# Minibinder design review: small ribosomal subunit protein uS10

Target, uS10: MSKINIKLKAFEHEQLDFAAKKIVEIAQKNNVKFSGPVAVPTRRHVVTILRSVHINKTSREQFEARVHQRIVTLINADAKTLDQIRRFEFPAGVQISEIKQSK

Starting binder: SDDENVPVEFIIKGDDPDDLIMLLRLMLKRFVEKGESLGMFRGFKRAVEQEREKYRKSKKLSKKKREETVRDFLEIEFRTQKVVERKERELNQ

The two are predicted to dock like this:
Amino acid sequence: MSKINIKLKAFEHEQLDFAAKKIVEIAQKNNVKFSGPVAVPTRRHVVTILRSVHINKTSREQFEARVHQRIVTLINADAKTLDQIRRFEFPAGVQISEIKQSK
Amino acid sequence: SDDENVPVEFIIKGDDPDDLIMLLRLMLKRFVEKGESLGMFRGFKRAVEQEREKYRKSKKLSKKKREETVRDFLEIEFRTQKVVERKERELNQ
């Protein structure tokens, strides 16, 4: 029995839920067993922008974003199923990575 | 104008290149949507280049992960440069 953890990251819950749903649909179509999606704690990121570097006064702006994360586990996934997931074009705001576990 | 060309600096702190790549892509999208200045896009491109070089030299990442990360930064730099070129053409009309 082999397990593959698929980690999904996105800034918006709706995009993340859509991506997880598509992965589950692909698994179901190919009769691959799955678990999840499981929620992982949200991470917060901030970038500071300095607009007036040559002037005595500095304007500071902050760009903040929260990264939401889900994990979907596929059980005994075949190469066809993994290839379909890798080839699927998810929304630009969604990042997907695979964490392979084999027995 | 002179104000539009003023260099913009970015302070980026983080230790997760995947999250950073996601954030930089979002920022580029938002900057385009807001019609940000040429100086903003030039400053953004420079900041992305600096992050790319940081990770290219990183010993914390596997070779495969480092190459993927560098490729993702280069993609962002390419997209940003296309915006810079478009805005430069608009200024020269």
């Amino acid at each position: 029995m082999s397990k593959i953890n698929i980690k999904l990251k996105a800034f918006e819950h709706e995009q993340l839920d859509f991506a997880a749903k598509k992965i589950v649909e692909i698994a179901q179509k190919n009769n691959v067993k799955f678990s999840g999606p499981v929620a992982v704690p949200t991470r917060r990121h901030v970038v500071t922008i300095l607009r007036s570097v040559h002037i005595n006064k500095t304007s500071r702006e902050q760009f903040e974003a929260r990264v939401h994360q889900r994990i979907v586990t596929l059980i005994n996934a075949d190469a066809k199923t993994l290839d379909q997931i890798r080839r699927f074009e998810f929304p630009a705001g969604v990042q997907i990575s695979e964490i392979k576990q084999s027995k | 104008s002179d104000d539009e060309n003023v260099p913009v600096e970015f302070i980026i702190k983080g230790d997760d290149p995947d999250d950073l790549i996601m954030l930089l892509r979002l920022m580029l999208k938002r900057f385009v949507e807001k019609g940000e200045s040429l100086g903003m896009f030039r400053g953004f491109k420079r900041a992305v280049e600096q992050e790319r070089e940081k990770y290219r030299k990183s010993k914390k990442l596997s070779k495969k992960k480092r190459e993927e990360t560098v490729r993702d930064f280069l993609e962002i730099e390419f997209r940003t440069q296309k915006v810079v070129e478009r805005k430069e053409r608009e200024l020269n009309q």

All complexes described here were computed models, and the binding outcomes drawn from them were predictions rather than measurements.

## 1. D19->T

In the starting binder, the first parent, D19 of helix 1 formed salt bridges with target K9 and R43, hydrogen-bonded to H45 and lay against V67. With threonine there, predicted binding was far weaker, and the candidate was set aside. No reliable complex emerged, plausibly because threonine could not supply the negative charge that paired with this basic patch.

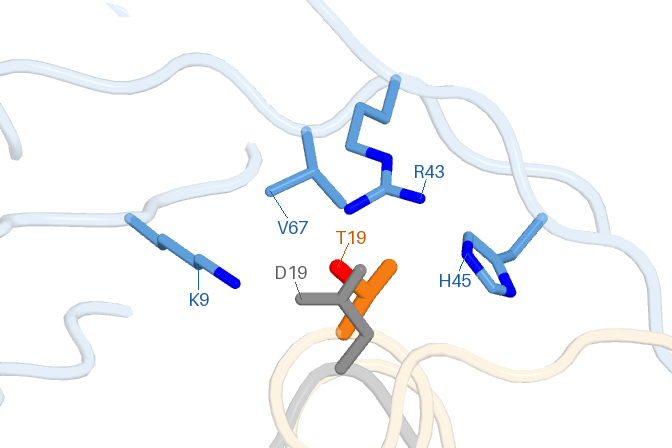
D19->T, with the old side chain in gray, the new one in orange and target K9, R43, H45 and V67 in blue. Here and below, any dashes link polar atoms that lie close in one sampled model; the text counts only contacts that most of the models share.

## 2. D16->Q

Binder loop residue D16 also paired with target K9 and R43. Its substitution by glutamine was predicted to be deleterious and was dropped. Q16 rested against target R43 and H45 without salt bridges, and binder D15 lost its own bridge to R43, suggesting that neutral contact was a poor exchange for charge pairing.

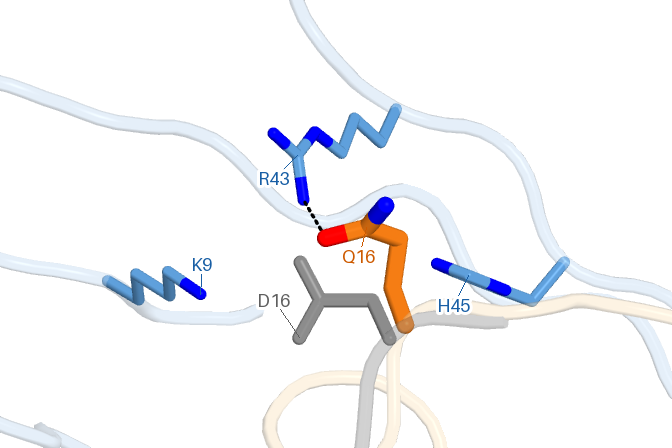
D16->Q beside target K9, R43 and H45.

## 3. M27->I

Isoleucine replaced M27, a helix 1 residue touching target V47 and F63. Predicted binding was weaker, so methionine stayed. I27 kept those contacts and added target I49, while binder V6 and P7 reached target R51 and S52. However, binder L26 and R30 left target F63, and binder D19 lost its hydrogen bond to target H45. The branched side chain may have shifted how the helix sat.

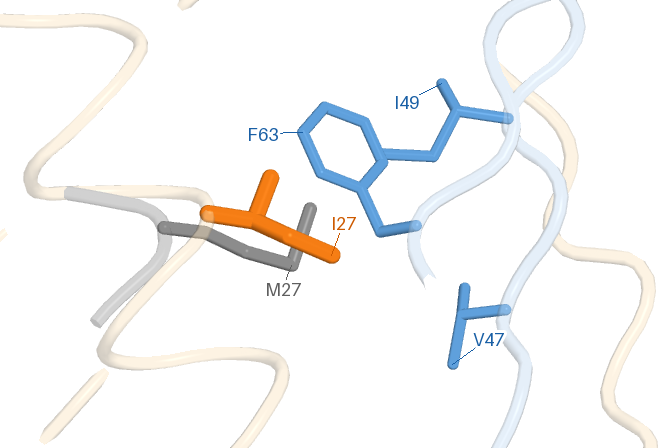
M27->I with target V47, I49 and F63.

## 4. L26->I

This candidate put isoleucine in place of helix 1 residue L26, which lay against target F11 and F63. The substitution was predicted to be strongly deleterious and was discarded. The binder could not be placed with confidence. Since the two side chains are isomers, shape probably mattered here beyond hydrophobicity alone.

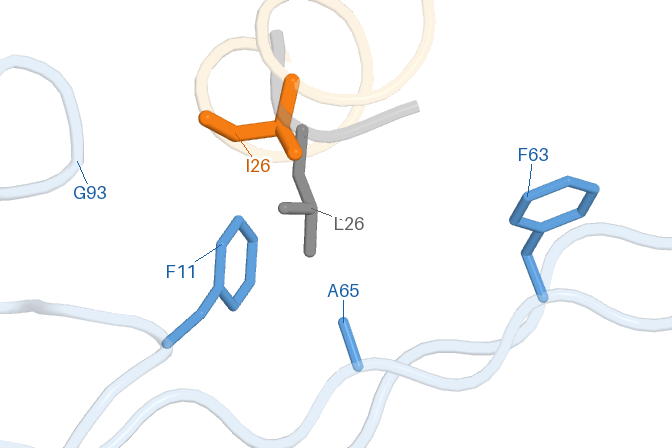
L26->I among target F11, F63, A65 and G93.

## 5. S37->P

Binder S37, a loop residue with no persistent target contact, became proline. Predicted binding was stronger, and this candidate became the parent. P37 only grazed target R51, but binder P7 gained packing and a backbone hydrogen bond with target S52. Proline restricts the backbone, so a stiffer loop may have helped this end of the interface settle.

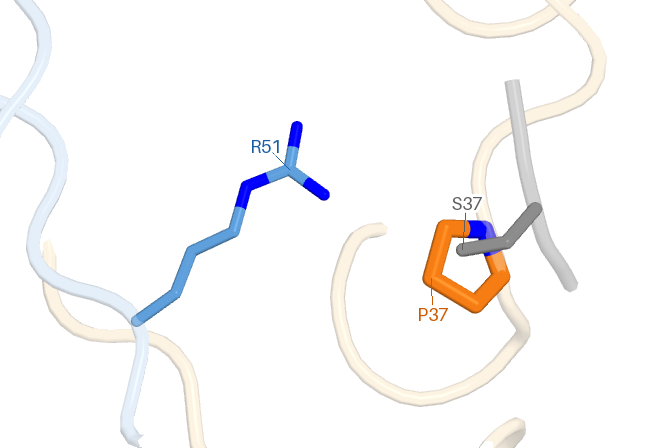
S37->P near target R51.

## 6. F10->E

F10, on the binder's strand, covered target V47 and I49 in the parent. Glutamate in its place made predicted binding much weaker and was not kept. The model gave no dependable arrangement, likely reflecting the cost of burying a charge against hydrophobic side chains.

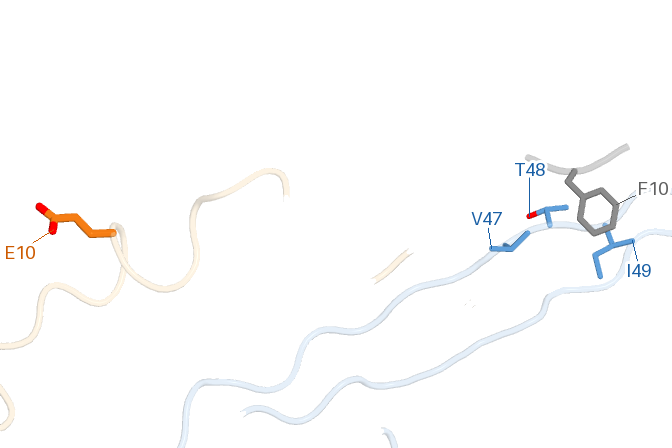
F10->E, overlaid on the parent's pose, with target V47, T48 and I49.

## 7. M27->I with P37

Isoleucine again replaced binder M27, which still touched target V47 and F63 in the P37 parent. It was predicted to be strongly deleterious, and the parent stood. This time no credible complex formed, consistent with a site that suited flexible, unbranched methionine.

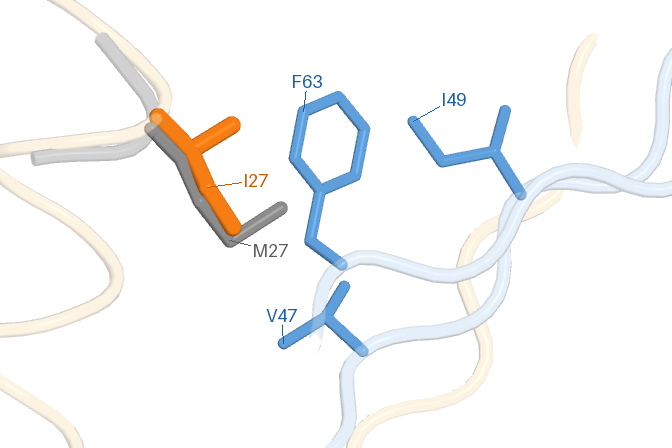
M27->I beside target V47, I49 and F63.

## 8. D16->L

Leucine was substituted for binder D16, the salt-bridge partner of target K9 and R43. Predicted binding was far weaker, so aspartate remained. L16 merely leaned on target R43, and binder D19 lost its packing against target K9. As with glutamine, the missing charge was the likely cause.

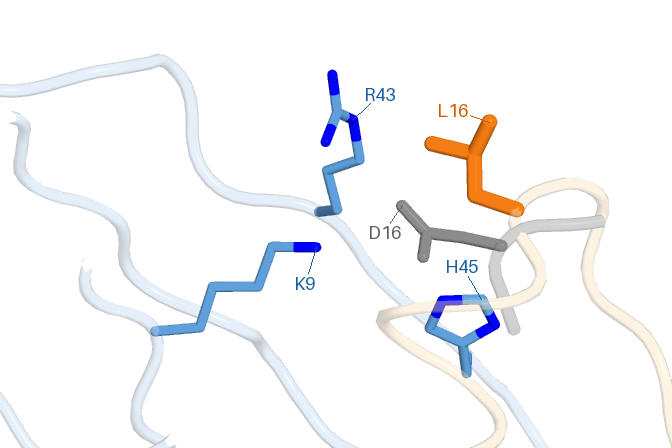
D16->L with target K9, R43 and H45.

## 9. L26->N

Binder L26, seated against target F11 and F63, was changed to asparagine. Much weaker predicted binding ruled the candidate out. Its placement on the target was uncertain. Together with the isoleucine result, this suggested that the aromatic patch needed both the shape and the nonpolar surface of leucine.

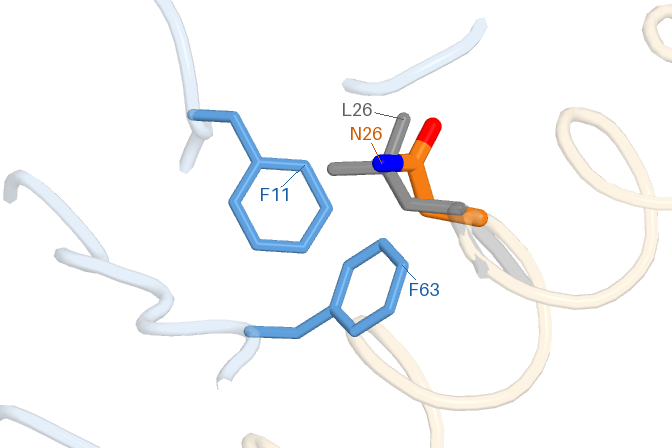
L26->N next to target F11 and F63.

## 10. G14->I

Isoleucine replaced G14, which lay in the loop after the binder's strand and made no lasting target contact. The substitution was predicted to be beneficial and was carried forward alongside P37. I14 rested on target H45, probably burying surface that glycine, with no side chain, had left open.

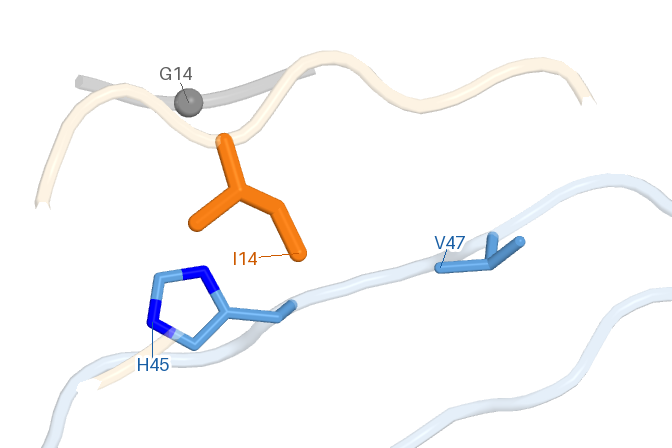
G14->I with target H45 and V47.

## 11. Y55->F

Y55, in binder helix 2, had no regular contact with the target. Removing its hydroxyl to give phenylalanine was predicted to be neutral, and the parent was retained. F55 likewise stayed off the interface. A hydrogen bond appeared between binder D18 and target Q95, without evident benefit.

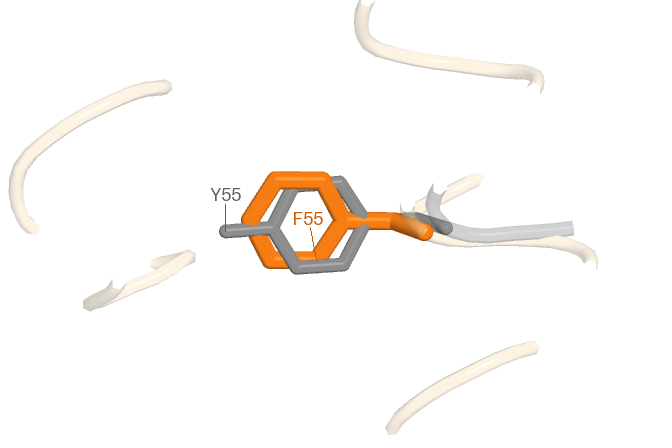
Y55->F, with no target residue near enough to be drawn.

## 12. M27->Y

Tyrosine took the place of binder M27 against target V47 and F63. Predicted binding was weaker, and the substitution was dropped. Y27 touched the same residues, but binder F10 and I12 lost target V47. Binder L23 traded target F63 for A65, and binder E9 gained packing on target L50. Like isoleucine, the ring seemed to disturb the packing that methionine accommodated.

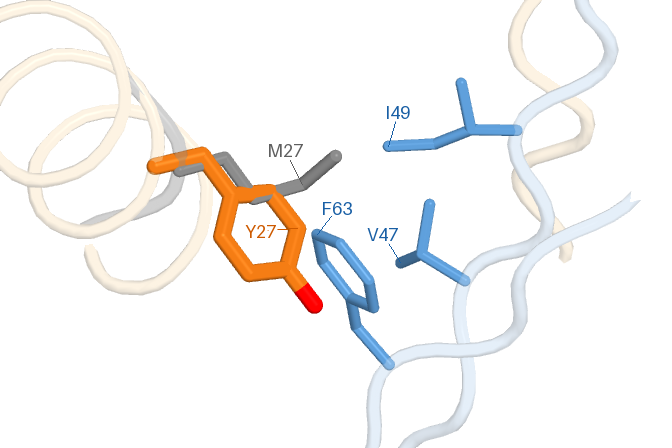
M27->Y among target V47, I49 and F63.

## 13. P7->E

Glutamate replaced binder loop residue P7, which touched target S52 and shared a backbone hydrogen bond with it. Predicted binding was about the same, so proline stayed. E7 lost the packing but kept the hydrogen bond, suggesting that the side chain contributed little here.

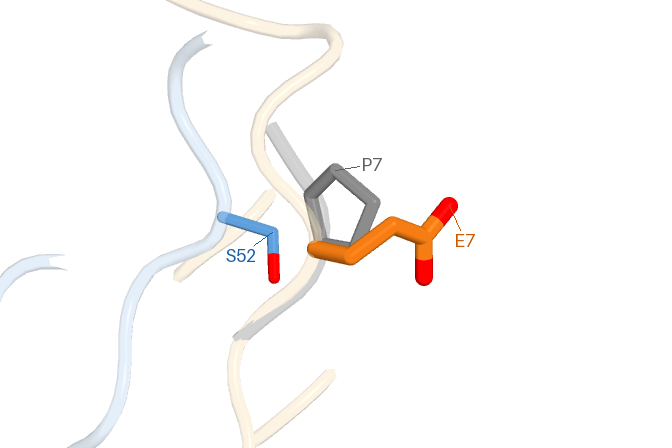
P7->E beside target S52.

## 14. F10->Y

Binder F10, lying over target V47 and I49, became tyrosine. This was predicted to be neutral and was not adopted. Y10 held the same contacts, and binder M40 additionally reached target R51. Unlike glutamate, tyrosine preserved the aromatic ring, which was probably what this surface needed.

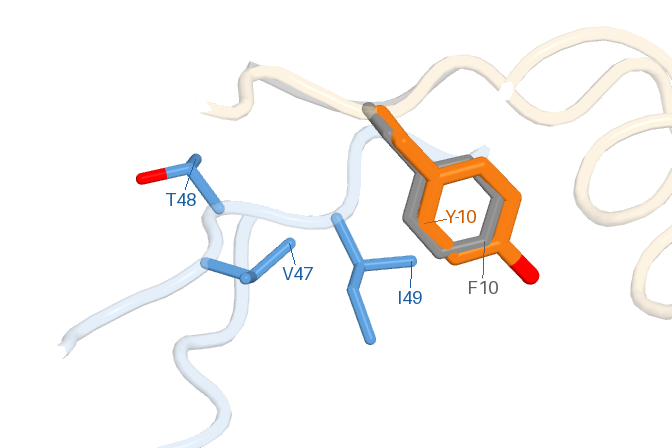
F10->Y with target V47, T48 and I49.

## 15. M22->F

Phenylalanine was substituted for M22 of helix 1, which nestled among target K9, A10, F11, V67 and Q95. The candidate's predicted binding was far weaker, leaving the parent in place. F22 kept those neighbors and added target G93, but binder D16 lost its salt bridge to target K9 and binder D19 lost contact with target V67. The rigid ring may have pushed the nearby aspartates out of position.

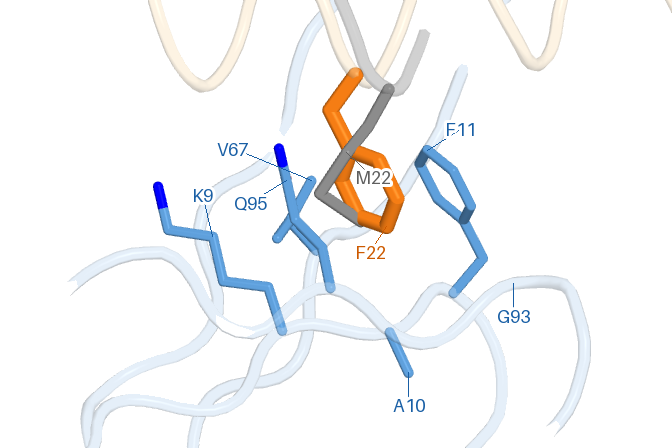
M22->F among target K9, A10, F11, V67, G93 and Q95.

## 16. M40->S

Serine replaced M40, a helix 2 residue touching target I49. The substitution was predicted to be neutral and was not carried forward. S40 hydrogen-bonded to target R51, which binder V6 also reached, while binder P7 lost its contacts with target S52 and binder L23 left target F63. The gains and losses may have canceled.

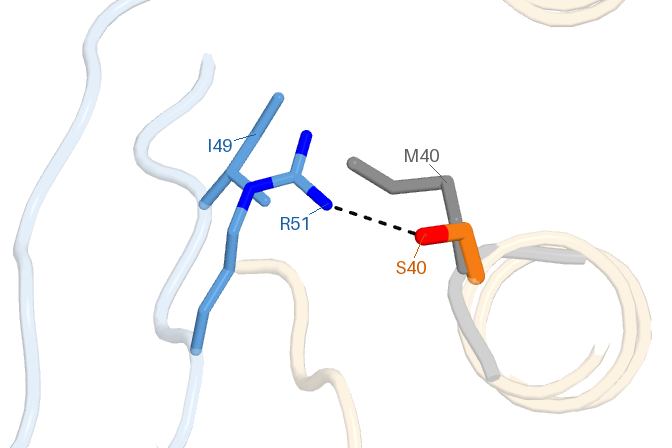
M40->S near target I49 and R51.

## The best design

Candidate 10, carrying S37->P and G14->I, ranked best overall, with predicted binding far stronger than that of the start and a confidently modeled interface.

Final binder: SDDENVPVEFIIKIDDPDDLIMLLRLMLKRFVEKGEPLGMFRGFKRAVEQEREKYRKSKKLSKKKREETVRDFLEIEFRTQKVVERKERELNQ

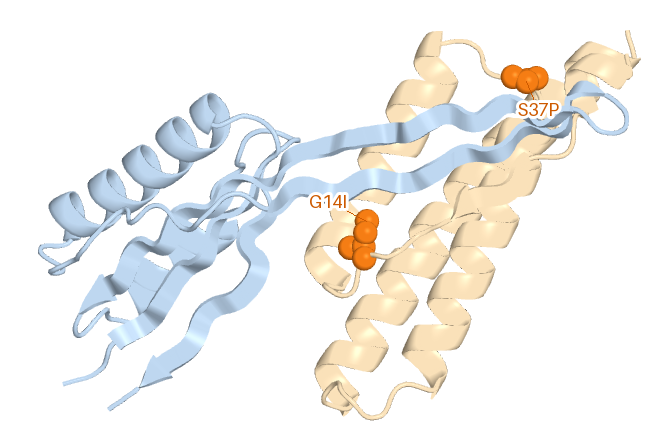
The final complex, with the target in pale blue, the binder in pale orange and the side chains from S37->P and G14->I as orange spheres.

## What the predictions favored

The favored binder paired its strand with the target's, through backbone hydrogen bonds from binder E9 and I11 to target L50 and T48. An aromatic residue at binder position 10, either phenylalanine or tyrosine, covered target V47 and I49, where glutamate was strongly disfavored. Aspartates at binder positions 16 and 19 met target K9 and R43, and every uncharged replacement tried weakened predicted binding.

Along helix 1, the predictions favored particular nonpolar shapes: flexible methionine at positions 22 and 27, and leucine at 26 against target F11 and F63. They argued against aromatic rings at 22 or 27, isoleucine at 26 or 27, and asparagine at 26. New contacts at 22 or 27 did not make up for disturbed neighbors.

In the binder's loops, the models preferred isoleucine at 14, against target H45, and proline at 37. Binder positions 7, 40 and 55 each tolerated the one substitution tried.